The target is the mitochondrial NADH-ubiquinone oxidoreductase 24 kDa subunit homolog C11E3.12 of Schizosaccharomyces pombe.

Target sequence: MKPIRFFKPENLQLAKAILARYPLRFQSAALVPLLDLAQRQHGTWIPPTAMYEIASLAGVSIDYVHSLILAYPNDFFWRPKKPRVRICNSWMCQQAAEEQGNSNWDSQCRSVATKYGFDVENTGCLGNCFQGPAMWINDKIYGVNTKEKLVDIMEALTQKKN

Starting nanobody, numbered sequentially along the chain: EVQLVESGGGLVQPGGSLRLSCAASGFTFSDYAMGWFRQAPGQEREFVALITWSGGSIDYEDSAKGRFTISRDNAKNTVYLQMNSLKPEDTGVYFCAASWGLWWDSRGYRYWGQGTQVTVSS

Computed backbone of the complex, before any changes:
């Protein structure tokens, strides 16, 4: 049976070089750099195949690798980061939408964002009402006042997956 | 069709020397760390020596330190164990093994040779 392989050839060489910088029998010290390399190769999270290959390369249990990922929850993610939109529902943003003729703006934004596969949440205003209506898309603030502008933003963000 | 084929075993007197060789085929040799294990009758396979993928790092079990030398030639797909100052307690079947990573436990090794007998006695 072939070993589980995750790393591309160039990254496998880097992984082995990382391991070689630590004394033998202390390979667990290399796990954080290895997890970082795996996450960067995969994009935004560390898949099970990466965890298995790291465990195999470093001579540690898969449970140990997983526990280390959980110990650094702000740095390592073991499932896909779900894209999301946070729509400002403050009085100021609702008023701004109504003044622009968009009294059902929240519903329109939800319809568009859901079509592009984003989770949609409401949030309080976080200081961008002058560009209103405001929303957070993947933790970046946008002032979006037309459906066309929202679609343009969504198109640009989802084409990065190519 | 992975194969690891050991050679160089035999009967030797205490204080003598043997050089074991292990020829590998059927896999990319330089991708694997290599180890030597030995098994006395009625015992489990015990770690003897480990060499990293490029040969840059090496480790031995305590009794082998200073007496045994592991080496590898990635161009010839071969790993070696030079055994000097042999003792009767070194007697056993010596196995070459390949692992994707760095393991001191036989359970971390995926590919195994058939073994070569080393007997140290008068």

All structures and effects here are computed rather than measured, with each outcome resting on a model's assessment of the interface.

## Mutant 1: D59E

Problem: How would D59E change the binder's engagement with the target?

Solution: It greatly weakens predicted engagement. In the starting design, Asp59 of CDR2 forms a salt bridge with target Arg25, whereas the mutant has no reliable binding pose. Glutamate keeps the charge but is one methylene longer, so reach probably matters as well as charge.

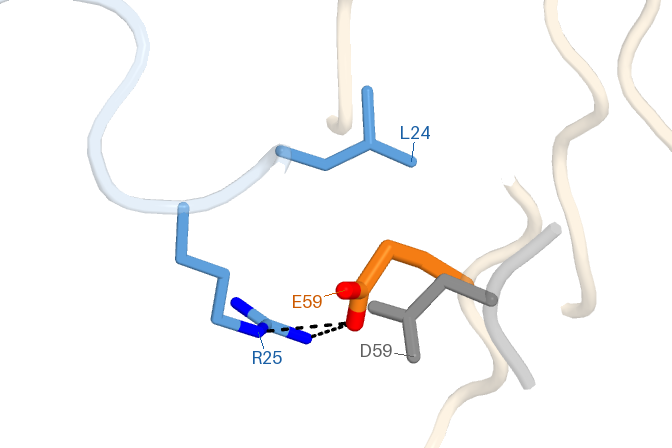
D59E beside target Leu24 and Arg25, with the old side chain gray, the new one orange and target residues blue. Throughout, dashed lines are the polar contacts of just the one model drawn; only those that persist from model to model count as bonds in the text.

## Mutant 2: T52N

Problem: Hypothetically, would T52N make this binder worse at binding the target or better?

Solution: Far worse, as modelled. Thr52 in CDR2 only grazes target Leu24, yet with asparagine the binder cannot be placed with confidence. Threonine's branched shape may help support the loop.

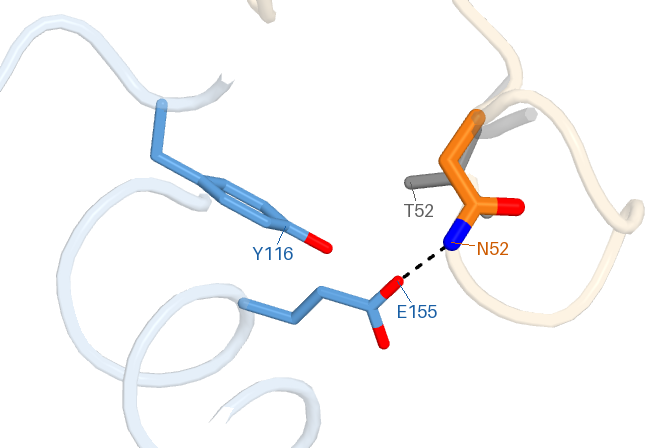
T52N with target Tyr116 and Glu155, the old binder laid onto the new pose.

## Mutant 3: T52S

Problem: Is T52S likely to make the binder stickier toward the target?

Solution: No, it is predicted to be much less sticky, and the pose is again uncertain. Serine keeps the hydroxyl but lacks the methyl group. Both replacements suggest that polarity cannot substitute for threonine's shape beside target Leu24.

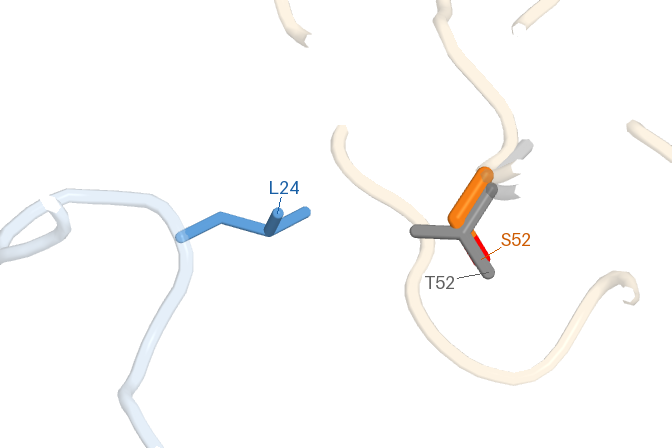
T52S beside target Leu24.

## Mutant 4: Y32H

Problem: Is Y32H an improvement over the current lead, still the starting design?

Solution: No, predicted binding takes a large step backward. Tyr32 in CDR1 lightly touches target Pro3 and Arg5, and the mutant finds no dependable pose. Histidine's smaller, more polar ring may fill this space poorly, though such faint contacts hardly explain the loss.

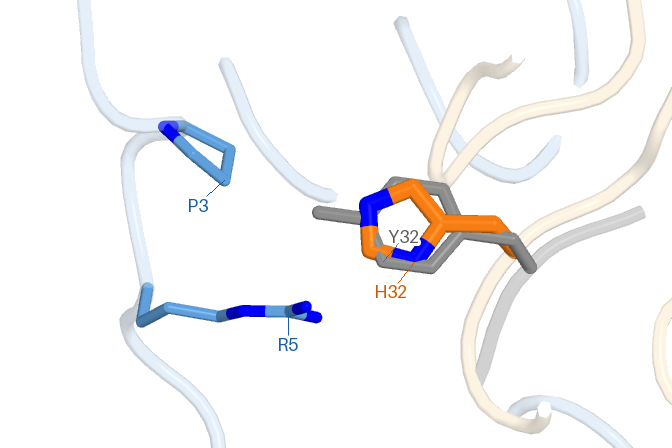
Y32H beside target Pro3 and Arg5.

## Mutant 5: I58Y

Problem: Does I58Y leave binding unchanged?

Solution: No, predicted binding goes up, and this mutant becomes the current lead. Tyrosine brings an aromatic ring and a hydroxyl to CDR2, but like isoleucine it only brushes target Leu24. The contacts do not explain the gain.

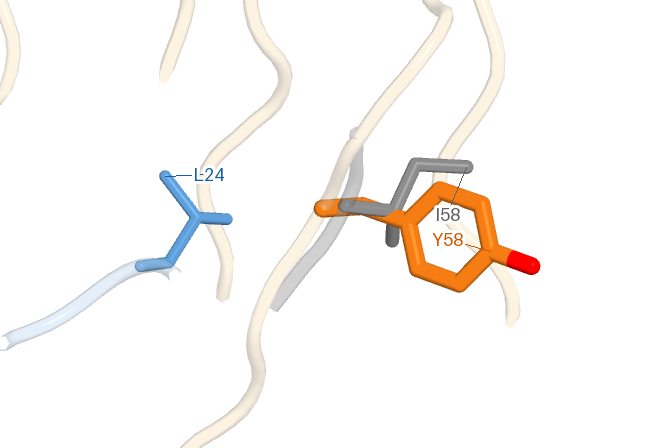
I58Y beside target Leu24.

## Mutant 6: G101V

Problem: Is binding preserved when G101V is added to the current lead?

Solution: No, it is predicted to fall sharply. Gly101 in CDR3 skims target Ser56 and Leu57, and valine leaves the pose unresolved. A side chain here may crowd the spot where neighboring binder Leu102 forms a backbone hydrogen bond with target Leu57.

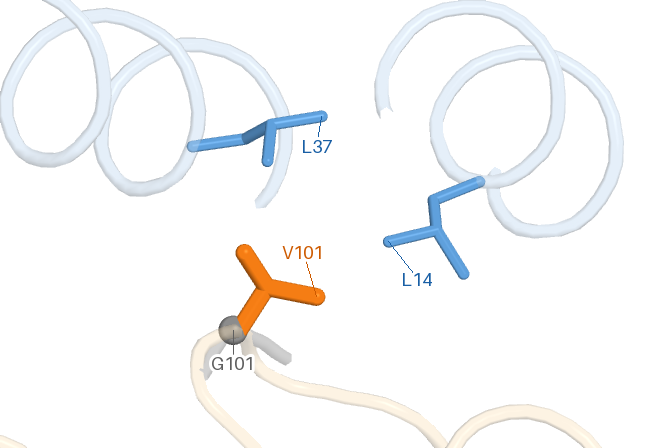
G101V with target Leu14 and Leu37, the old binder laid onto the new pose.

## Mutant 7: W100F

Problem: How would W100F change engagement with the target?

Solution: It severely weakens modelled engagement. Trp100 in CDR3 rests against target Pro3, Arg5, Leu12 and Leu57 and hydrogen bonds to Glu53. Phenylalanine offers less surface and no ring NH to donate, which probably explains why no convincing complex emerges.

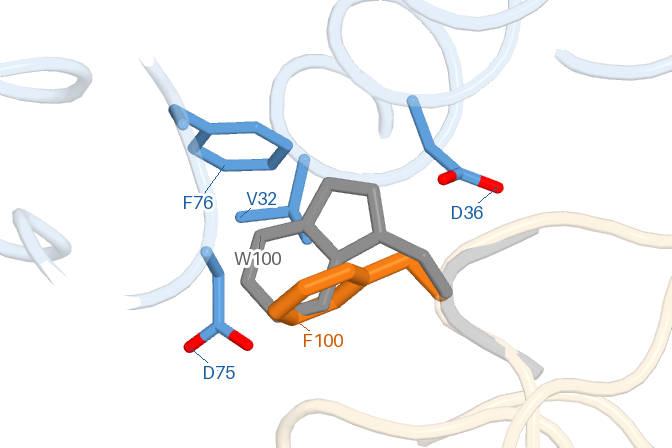
W100F with target Val32, Asp36, Asp75 and Phe76, the old binder laid onto the new pose.

## Mutant 8: W104F

Problem: Would W104F make this binder worse or better at binding?

Solution: Better, by prediction, so W104F joins I58Y in the current lead. Trp104 in CDR3 lies against target Leu24, Arg25 and Gln27, and phenylalanine gives up only Gln27. Meanwhile, binder Thr52 and Leu102 settle against target Leu24, and framework Tyr60 gains a backbone hydrogen bond to target Arg25. The smaller ring may let its neighbors approach this target loop more closely.

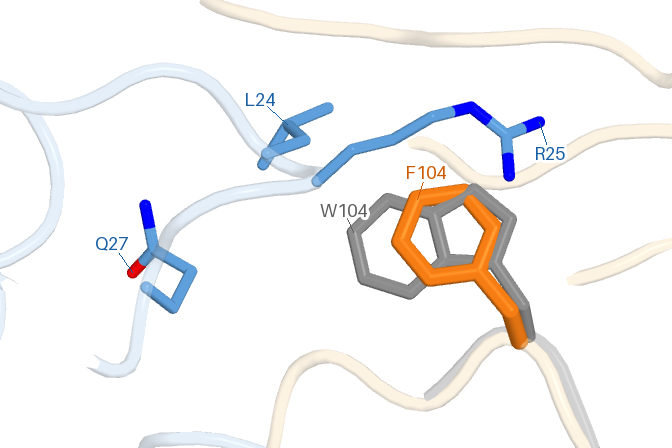
W104F beside target Leu24, Arg25 and Gln27.

## Mutant 9: R110D

Problem: Is R110D likely to make the binder stickier?

Solution: No, predicted binding is about the same, and the current lead stays. Arg110 in CDR3 lies along target Met1, Lys2 and Pro3 and hydrogen bonds to the Met1 backbone. Aspartate reverses the charge and merely grazes Met1, suggesting that arginine's contacts bring little net benefit.

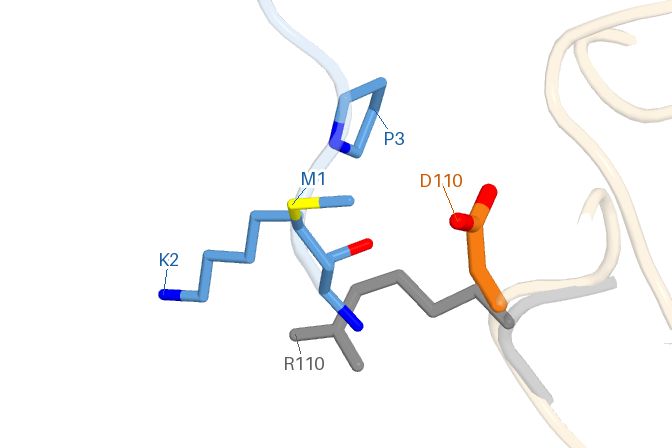
R110D beside target Met1, Lys2 and Pro3.

## Mutant 10: D31Q

Problem: Is D31Q an improvement over the current lead?

Solution: No, it is a large step backward in computed binding. This CDR1 position keeps its backbone hydrogen bond to target Lys16, while binder Thr52 loses its packing against target Leu24. Removing a negative charge near lysine may contribute, but the contacts do not clearly account for so large a drop.

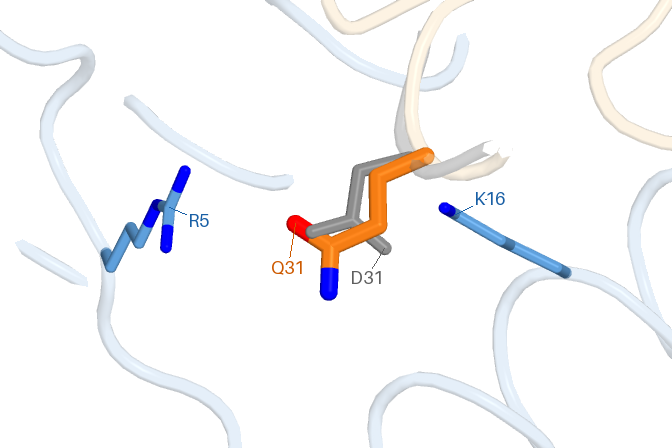
D31Q with target Arg5 and Lys16.

## Mutant 11: R110Q

Problem: Does R110Q leave binding unchanged?

Solution: Yes, it is essentially unchanged as modelled, and the mutation is not kept. Glutamine trades arginine's packing and hydrogen bond for glancing contact with target Met1 and Ser56. Binder Tyr32 now rests on target Pro3, perhaps offsetting any loss.

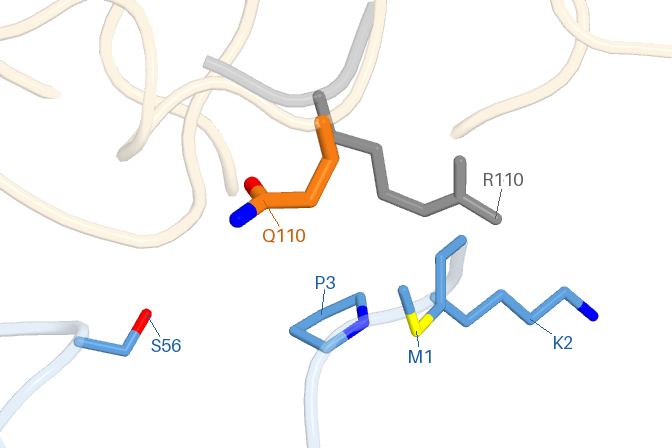
R110Q with target Met1, Lys2, Pro3 and Ser56.

## Mutant 12: R110N

Problem: Is binding preserved in the R110N mutant?

Solution: Predicted binding is preserved and slightly improved, so R110N enters the current lead. Asparagine gives up arginine's packing but still hydrogen bonds to the backbone of target Met1, and the two main chains now bond as well. A short amide may suit this close approach. Binder Tyr32 gains packing against target Pro3, while binder Thr52 loses it against target Leu24.

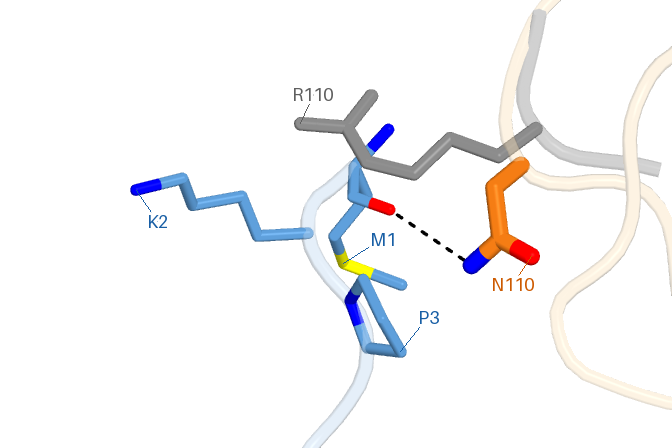
R110N beside target Met1, Lys2 and Pro3.

## Mutant 13: G101T

Problem: How would G101T change the binder's engagement?

Solution: It greatly weakens predicted engagement. Glycine's light touch on target Ser56 and Leu57 gives way to an uncertain pose. Polar threonine fares like nonpolar valine, suggesting that the loop needs glycine's small size or backbone freedom.

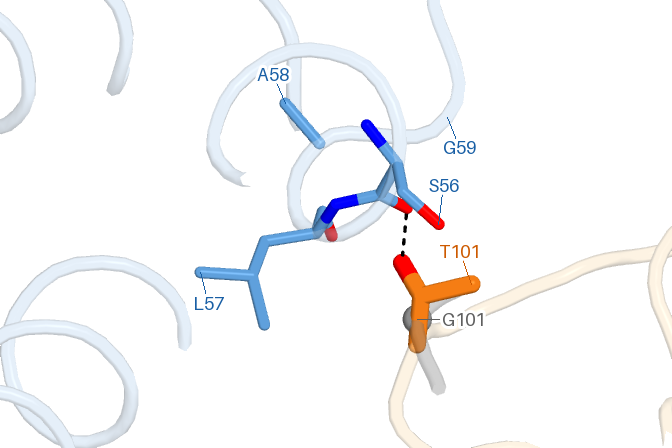
G101T beside target Ser56, Leu57, Ala58 and Gly59.

## Mutant 14: Y111D

Problem: Hypothetically, would Y111D make binding worse or better?

Solution: Neither, by prediction, so the current lead stands. Tyr111 in CDR3 brushes target Met1, Lys2 and Pro3, while aspartate makes no lasting contact. Binder Asn110 loses its hydrogen bonds to Met1, binder Tyr32 loses its packing on Pro3, and binder Lys65 nears the like-charged target Arg25. These changes look unfavorable and do not explain the even result.

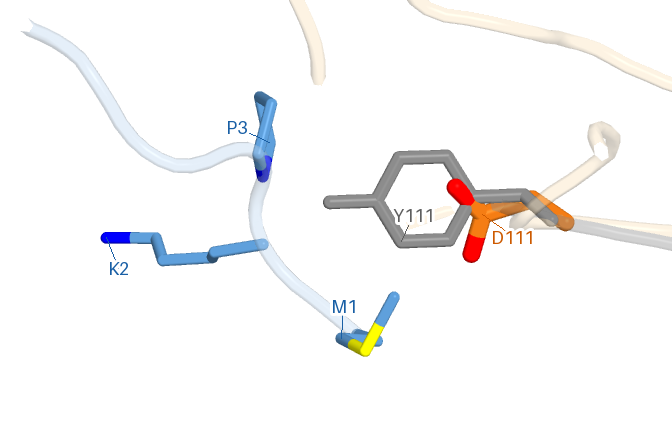
Y111D with target Met1, Lys2 and Pro3.

## What the target wants

The best design overall is mutant 12, which carries I58Y, W104F and R110N. It has a confidently modelled interface and is predicted to bind far better than the start.

Final sequence: EVQLVESGGGLVQPGGSLRLSCAASGFTFSDYAMGWFRQAPGQEREFVALITWSGGSYDYEDSAKGRFTISRDNAKNTVYLQMNSLKPEDTGVYFCAASWGLWFDSRGYNYWGQGTQVTVSS

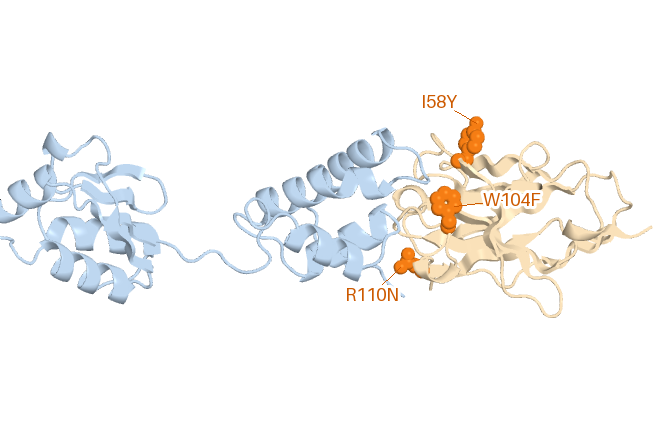
The final complex, with the target pale blue, the binder pale orange and side chains that differ from the start as orange spheres.

The predictions favor an interface built around CDR3. Binder position 100 calls for tryptophan, which covers target Pro3, Arg5, Leu12 and Leu57 and bonds to Glu53. Glycine is preferred at 101, beside binder Leu102 and Trp103, which bond to the target backbone at Leu57 and Ser56. Position 110 tolerates varied polar side chains, with a slight edge for asparagine.

Around target Leu24 and Arg25, the favored binder has phenylalanine at 104, a short acidic aspartate at 59, threonine at 52 and tyrosine at 58. It also keeps Asp31 and Trp53 by target Lys16, and Tyr32 against target Pro3.

The predictions argue against branched side chains at binder position 101, glutamine at 31, and even the conservative-looking D59E, T52S, Y32H and W100F. A residue with little direct contact is not necessarily free to change.